Editing a minibinder against a Maritalea acetyltransferase

The target is ribosomal-protein-alanine N-acetyltransferase from Maritalea: MDGQPLFESERLVFSTWTPDQLEDVFRLHDDEEVGRYLMGRAETREDAQKRMNEWAKHYAKFGFCKFRLTRKSDGAFIGRAGFGTHGPENTPELGYAILRSEWRKGYASEAAIAIRDWLFRETDHDFCWGFAYSANTPSIKILRSIGMEFTHTEIEPETNQELTFHKYTRDMWHG

The starting binder is: SESDEESLSEGVYLFFWFAQLLRKAAKKNPEAQKLLEKFRKIAFSDDDKEAFSEFAKLFKEFKEEHPELFKEFQ

The predicted pose of the binder on its target:
């Protein structure tokens, strides 16, 4: 069973989640190489369930969440993309994770563009953050390539690693 | 128990469905806007079991009191 399709990019469908998709969430976030670029990973199916619960609650609360990505041509699960929250104001924070077997096919860039456009087309949010560890050059290049502007860096207390922040505002978005 | 686990799973699907319905409908319908605000308050709970339990009550009320909105998104 698929969730509700909400929007598309050239090759991808962005959908909500259904309970029977838990294994995809677990598989995506259990991968050690995928987890290297995320702020943590699911260790158990219980952790994956907590992620799905959180995404459902975010969609209700804020009108955004991380969406399920599937490929149009064959229906294959590709990853997730959308928005979490950052800071006490719960500002949208752009994020994505692509299955490792699907890397280097341009899906991350394609997804990042699509969720940026979706946010400003379908919600009333004024801006979003994008941030990645400073050593994550590929992710930073994607953020810049979709028009986000560098703002500052921060040190993440838990890891003592530097994060590089970018911002995209509604004034930048031209429809 | 098993019943609680099944309710949580169904709750995820219905949470998404109801959120999409209400956010779309609230643009033109004040009753949908009121329901959306009730739903958002439920979703702010830190306790997932409580949130999905309160949602079940709200969803039952919605189906009974707003059948036209329910039919629109079936």
């Amino acid at each position: 069973m698929d969730g509700q399709p909400l929007f598309e990019s050239e090759r991808l469908v962005f959908s909500t989640w259904t309970p029977d998709q838990l294994e995809d969430v677990f598989r995506l976030h259990d991968d050690e190489e995928v987890g290297r670029y995320l702020m943590g990973r699911a260790e158990t199916r219980e952790d994956a369930q907590k992620r799905m619960n959180e995404w459902a609650k975010h969609y209700a609360k804020f009108g955004f969440c991380k969406f399920r990505l599937t490929r149009k041509s064959d229906g294959a699960f590709i990853g997730r993309a959308g928005f979490g929250t950052h800071g006490p104001e719960n500002t949208p924070e752009l994020g994505y994770a692509i299955l490792r077997s699907e890397w280097r096919k341009g899906y991350a860039s394609e997804a990042a563009i699509a969720i940026r456009d979706w946010l400003f087309r379908e919600t009333d949010h004024d801006f979003c953050w994008g941030f990645a560890y400073s050593a994550n050059t590929p992710s930073i290049k994607i953020l810049r390539s979709i028009g986000m502007e560098f703002t500052h860096t921060e040190i993440e207390p838990e890891t003592n690693q530097e994060l590089t922040f970018h911002k995209y505002t509604r004034d930048m978005w031209h429809g | 128990s098993e019943s609680d686990e099944e309710s949580l799973s169904e709750g995820v699907y219905l949470f998404f469905w109801f959120a999409q319905l209400l956010r779309k409908a609230a643009k033109k319908n004040p009753e949908a806007q009121k329901l959306l605000e009730k739903f958002r308050k439920i979703a702010f709970s830190d306790d997932d079991k409580e949130a999905f339990s309160e949602f079940a009550k709200l969803f039952k009320e919605f189906k009974e009191e707003h059948p036209e909105l329910f039919k629109e998104f079936q």

All structures and binding effects here are computed, not measured, and may be mistaken.

1. What happens to the binder with histidine in place of Gln20, leucine in place of Phe39 and lysine in place of Glu50, when Gln20 touches the target's Gln4, Phe39 its Ala60, and Glu50 nothing steadily? The modelled interface improves, making this variant the incumbent, the design to beat. Leu39 keeps the old contact. His20 adds the target's Leu6 and Tyr59, hydrogen-bonding to the latter, which may explain the gain.

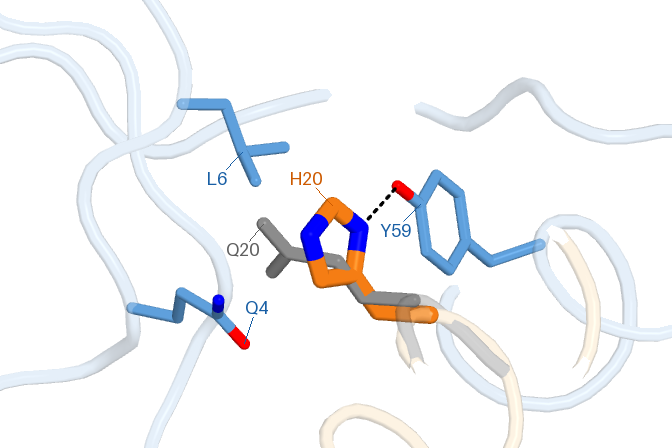
Histidine in place of Gln20 near the target's Gln4, Leu6 and Tyr59, with the old side chain gray, the new one orange and target residues blue. Each close-up shows one of several predicted models, with close polar atoms joined by dashes; a bond that most other predictions lack is treated as absent in the text.

2. How does the incumbent fare with valine in place of Tyr13, methionine in place of Trp17 and tyrosine in place of Phe44? Tyr13 meets the target's Met1 and Thr18, Trp17 grazes its Gln4, and Phe44 lies against its Lys61 and Phe62. Predicted affinity is lower, so the incumbent stays. Val13 trades the target's Met1 for Pro19, Met17 finds no steady partner, and Tyr44 loses the target's Phe62. Reduced aromatic packing is a plausible cause.

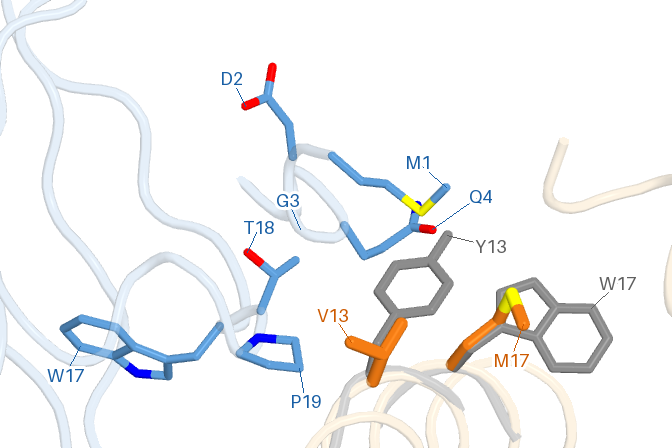
Valine in place of Tyr13 and methionine in place of Trp17, near the target's Met1, Gln4, Thr18 and Pro19.

3. What about aspartate in place of Ser9, tyrosine in place of Phe15, histidine in place of Asp46 and tyrosine in place of Phe52? Ser9 brushes the target's Pro19, Phe15 covers its Ala56, Lys57 and Ala60, Phe52 meets its Asn53, and Asp46 has no steady partner. The variant comes out far behind in the prediction and is dropped. It cannot be placed reliably on the target; burying a hydroxyl against alanines could be one reason.

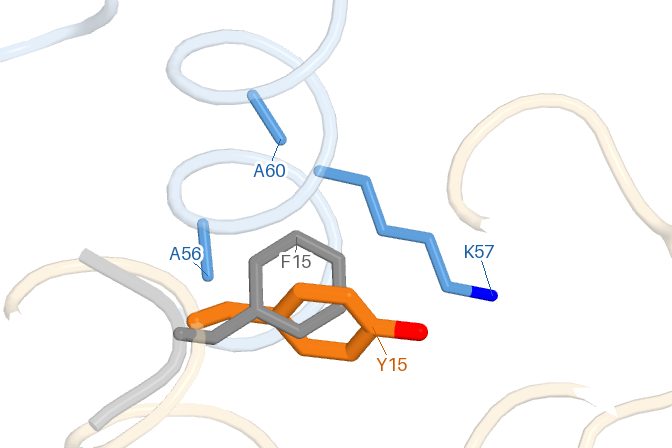
Tyrosine in place of Phe15, with the target's Ala56, Lys57 and Ala60.

4. What follows from leucine in place of Phe15, asparagine in place of His20, glutamate in place of Lys38 and lysine in place of Arg40? Phe15 and His20 have the partners already described, Lys38 has none, and Arg40 hydrogen-bonds to the backbone of the target's Lys61. The prediction is about level, and the incumbent stands. Leu15 covers the same patch, and Asn20 still bonds to the target's Tyr59, so both seem workable substitutes. Lys40 touches the target's Lys61 without the hydrogen bond.

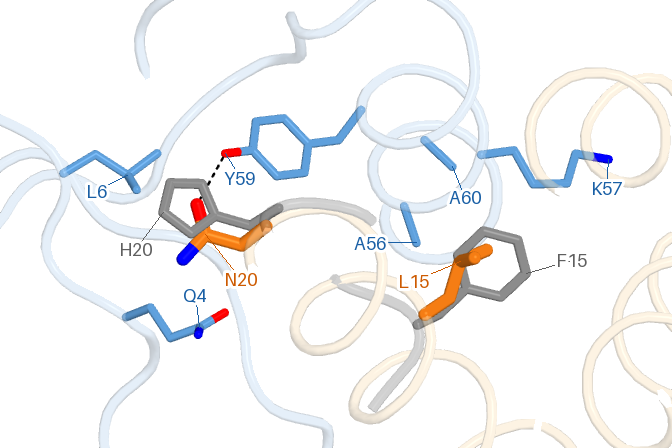
Asparagine in place of His20 and leucine in place of Phe15, with the target's Gln4, Leu6, Ala56, Lys57, Tyr59 and Ala60.

5. Where do aspartate in place of Leu8, valine in place of Phe16, lysine in place of Arg23 and alanine in place of Asp46 lead? Phe16 sits among the target's Thr16, Trp17, Trp55, Ala56, Tyr59 and Cys65, while Arg23 bonds to its Ala60 backbone and touches its Gly63; the others lack steady contacts. The result is far inferior by the score and is discarded. No dependable complex emerges, perhaps because valine is too small for that largely aromatic pocket.

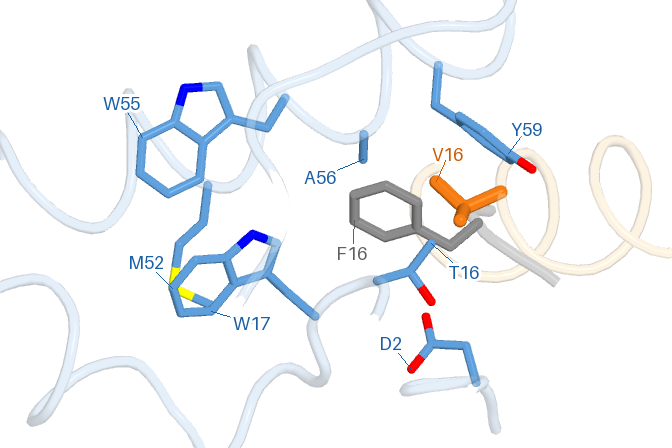
Valine in place of Phe16, with the target's Thr16, Trp17, Trp55, Ala56 and Tyr59.

6. Leu8 in the binder's first helix has no steady partner, while Val12 rests on the target's Met52, so what do methionine in place of Leu8 and alanine in place of Val12 do? The modelled interface deteriorates, and neither edit is kept. Met8 only skims the target's Gln49 and Asn53. Ala12 touches that Asn53 but loses Met52, probably giving up useful hydrophobic contact.

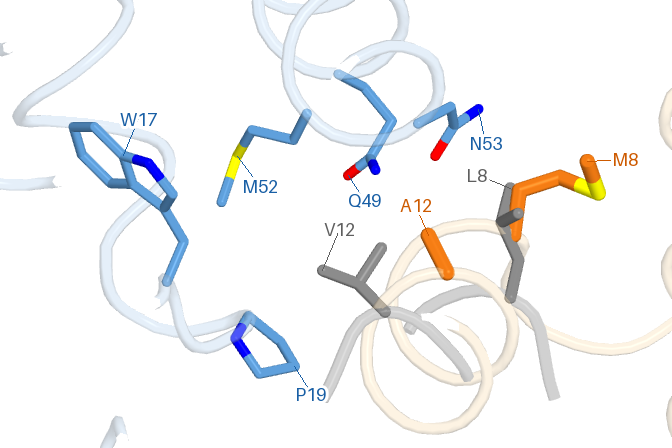
Alanine in place of Val12 and methionine in place of Leu8, near the target's Gln49, Met52 and Asn53.

7. What if methionine in place of Leu8 comes with alanine in place of Ser9, glutamate in place of Ser45 and tyrosine in place of Phe73? Ser9 brushes the target's Pro19, the Ser45 backbone bonds to its Lys57, and the others have no steady contact. This variant comes out ahead in the prediction and becomes the incumbent. Glu45 preserves the backbone bond, Met8 and Ala9 touch only lightly, and the binder's Ala19 regains contact with the target's Tyr59. These small shifts do not clearly explain the gain.

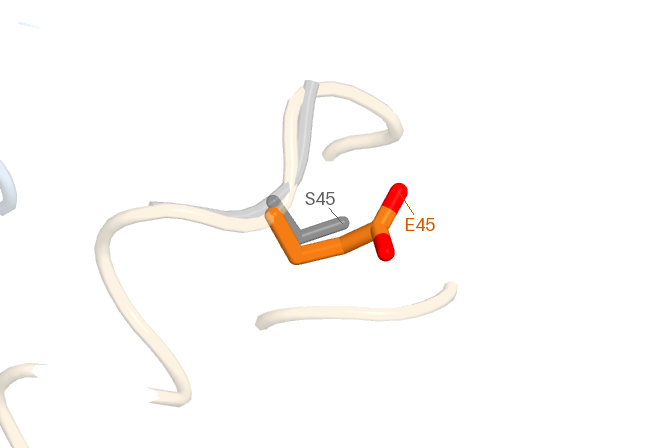
Glutamate in place of Ser45, with no target residue close enough to be drawn.

8. What comes of serine in place of Glu10, histidine in place of Phe15, tryptophan in place of Phe16 and isoleucine in place of Ala43? Glu10 grazes the target's Pro19, the phenylalanines occupy their patch and pocket, and Ala43 nestles against the target's Lys57 and Lys61. Predicted affinity is much lower, leaving the incumbent unchanged. The binding geometry becomes uncertain: Trp16 and Ile43 may crowd the site, and His15 may be too polar.

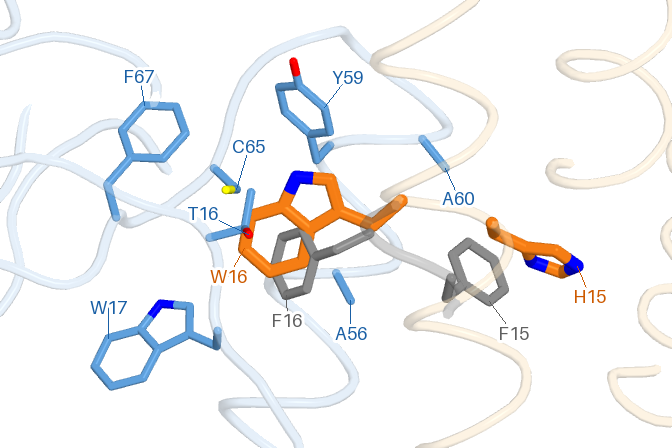
Tryptophan in place of Phe16 and histidine in place of Phe15, near the target's Trp17, Ala56, Tyr59, Ala60 and Cys65.

9. How do leucine in place of Glu10, leucine in place of Phe16 and aspartate in place of Glu45 compare, given that the originals respectively graze the target's Pro19, fill its pocket and bond through the backbone to its Lys57? The variant is inferior by the score and is set aside. Leu10 and Asp45 retain their contacts, but Leu16 misses the target's Trp55 and Cys65, suggesting an underfilled pocket.

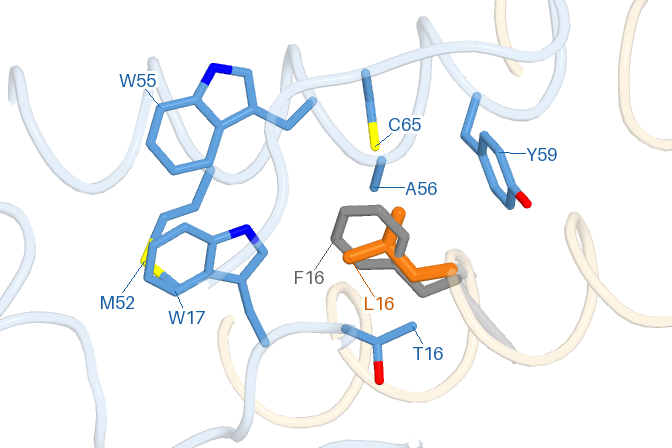
Leucine in place of Phe16, with the target's Thr16, Trp17, Trp55, Ala56, Tyr59 and Cys65.

10. Arg23 bonds to backbone at the target's Tyr59, Ala60 and Lys61, and Arg40 at its Lys61, so what is the effect of alanine in place of Arg23 and leucine in place of Arg40? The modelled interface deteriorates sharply, and the incumbent holds. Ala23 loses steady contact, Leu40 merely leans on the target's Lys61, and the binder's Phe44 loses the target's Phe62. Neither new side chain can donate hydrogen bonds to the carbonyls where this target helix ends, a likely cost.

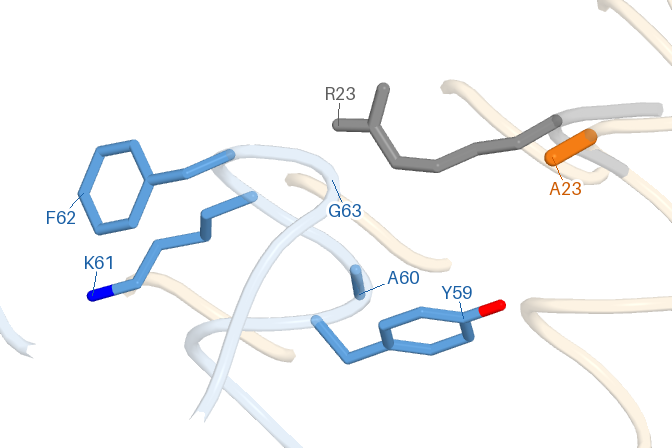
Alanine in place of Arg23, beside target residues Tyr59 through Gly63.

11. What results from aspartate in place of Phe15, tryptophan in place of Phe16 and asparagine in place of Phe52, where the old rings meet the target's Ala56 patch, Trp55 pocket and Asn53? The variant falls far behind in the prediction and goes no further. It has no trustworthy placement. Burying aspartate's charge is probably costly, and Trp16 may again be too bulky.

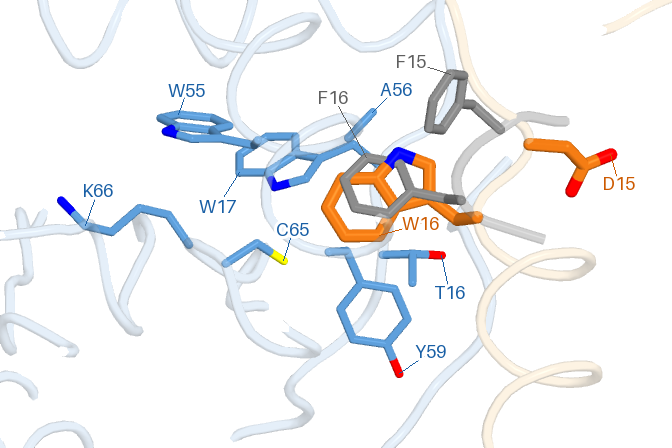
Tryptophan in place of Phe16 and aspartate in place of Phe15, near the target's Trp17, Trp55, Ala56, Tyr59 and Cys65.

12. And aspartate in place of Ala19, phenylalanine in place of Arg23, glycine in place of Arg40 and leucine in place of Asp48? Ala19 touches the target's Tyr59 and Ala60, the arginines bond to its backbone, and Asp48 hydrogen-bonds to its Asn53 and forms a salt bridge with its Lys57. Predicted affinity is far lower, so none is adopted. No convincing arrangement is found, plausibly because the edits remove polar anchors and put a charge in a snug spot.

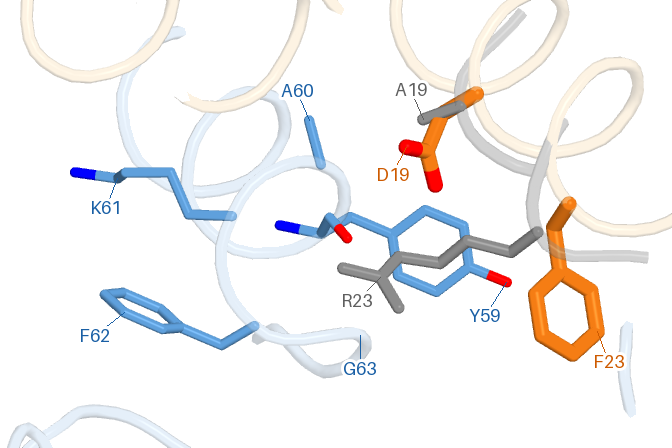
Phenylalanine in place of Arg23 and aspartate in place of Ala19, laid onto the incumbent's pose beside target residues Tyr59 through Gly63.

13. What changes with lysine in place of Arg40, which bonds to the target's Lys61 backbone, and leucine in place of Phe55, which has no steady target contact? The variant is superior by the score and takes over as incumbent. Lys40 touches the target's Lys61 without that bond, and Leu55 stays off the interface. The binder's Val12 gains the target's Pro19, while His20 loses the target's Leu6. The contacts leave the gain unexplained, but Arg40's bond appears dispensable.

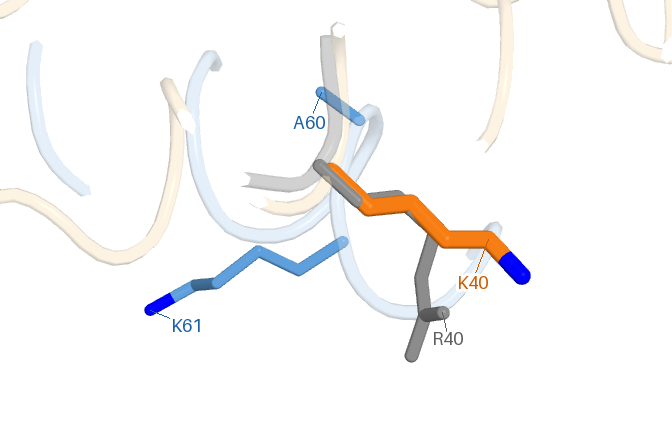
Lysine in place of Arg40, with the target's Ala60 and Lys61.

14. How does the binder respond to phenylalanine in place of Leu39, tyrosine in place of Phe44 and asparagine in place of Glu45? Leu39 meets the target's Ala60, Phe44 its Lys61 and Phe62, and the Glu45 backbone its Lys57. The modelled interface deteriorates greatly, and the incumbent remains. Phe39 and Asn45 keep their partners, but Lys40 leaves the target's Lys61. Tyr44 again loses the target's Phe62, hinting that its hydroxyl fits poorly.

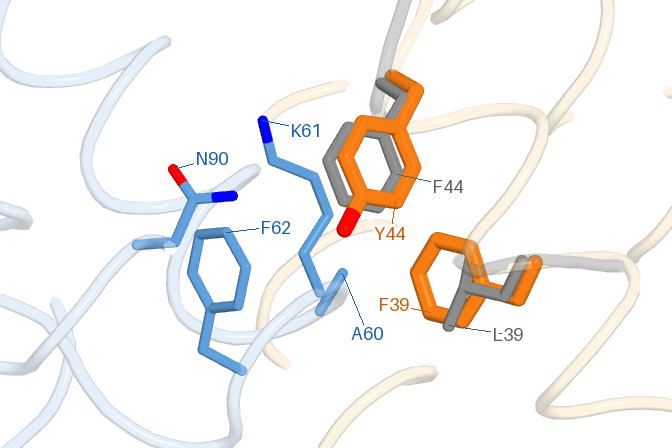
Tyrosine in place of Phe44 and phenylalanine in place of Leu39, with the target's Ala60, Lys61, Phe62 and Asn90.

15. What do valine in place of Phe15 and isoleucine in place of Glu31 bring, when Phe15 spans the target's Ala56, Lys57 and Ala60 and Glu31 has no steady partner? The pair comes out behind in the prediction and is not retained. Ile31 remains off the interface, and Val15 reaches only the target's Ala56. Valine seems too short for a patch that leucine could cover.

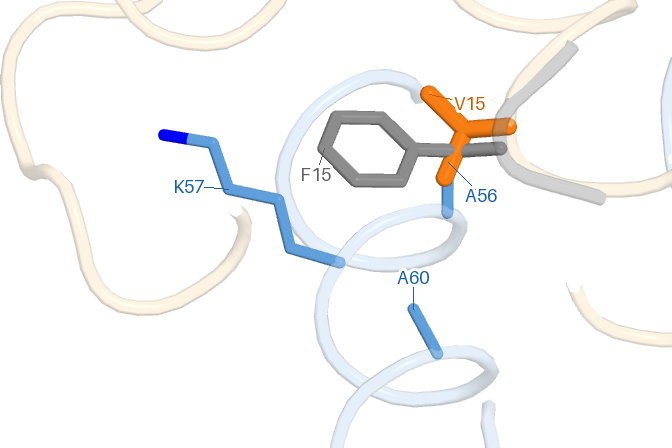
Valine in place of Phe15, with the target's Ala56, Lys57 and Ala60.

The best design is variant 13, which also carries the edits of variants 1 and 7 and is far superior to the start by the score: SESDEESMAEGVYLFFWFAHLLRKAAKKNPEAQKLLEKLKKIAFEDDDKKAFSELAKLFKEFKEEHPELFKEYQ

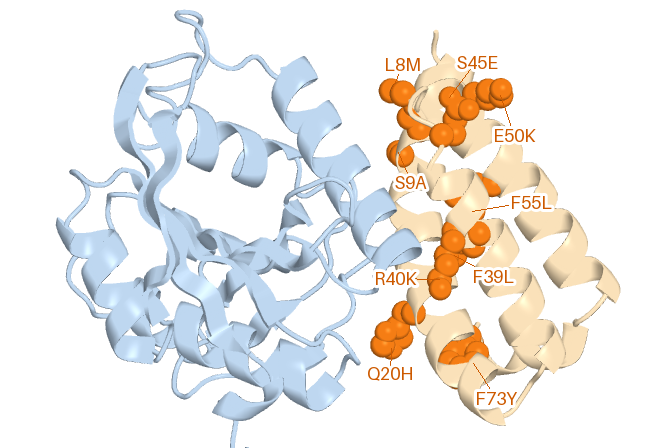
The final complex, with the target pale blue, the binder pale orange and side chains that differ from the start as orange spheres.

Because edits came in groups, preferences at single positions are inferences. The predictions favor a hydrophobic binder face: Phe16 in the pocket lined by the target's Trp17, Trp55 and Tyr59, phenylalanine or leucine at 15 over the target's Ala56 and Ala60, Val12 against its Met52, and Phe44 against its Phe62. Small Ala19 and Ala43 suit the close approaches.

Around this face, the predictions favor Arg23 bonding to the end of the target's helix, histidine or asparagine at 20 bonding to its Tyr59, and Asp48 pairing with its Lys57. Lysine serves at 40. They argue against shrinking or enlarging Phe16, making position 15 short or polar, putting tyrosine at 44, and removing Arg23.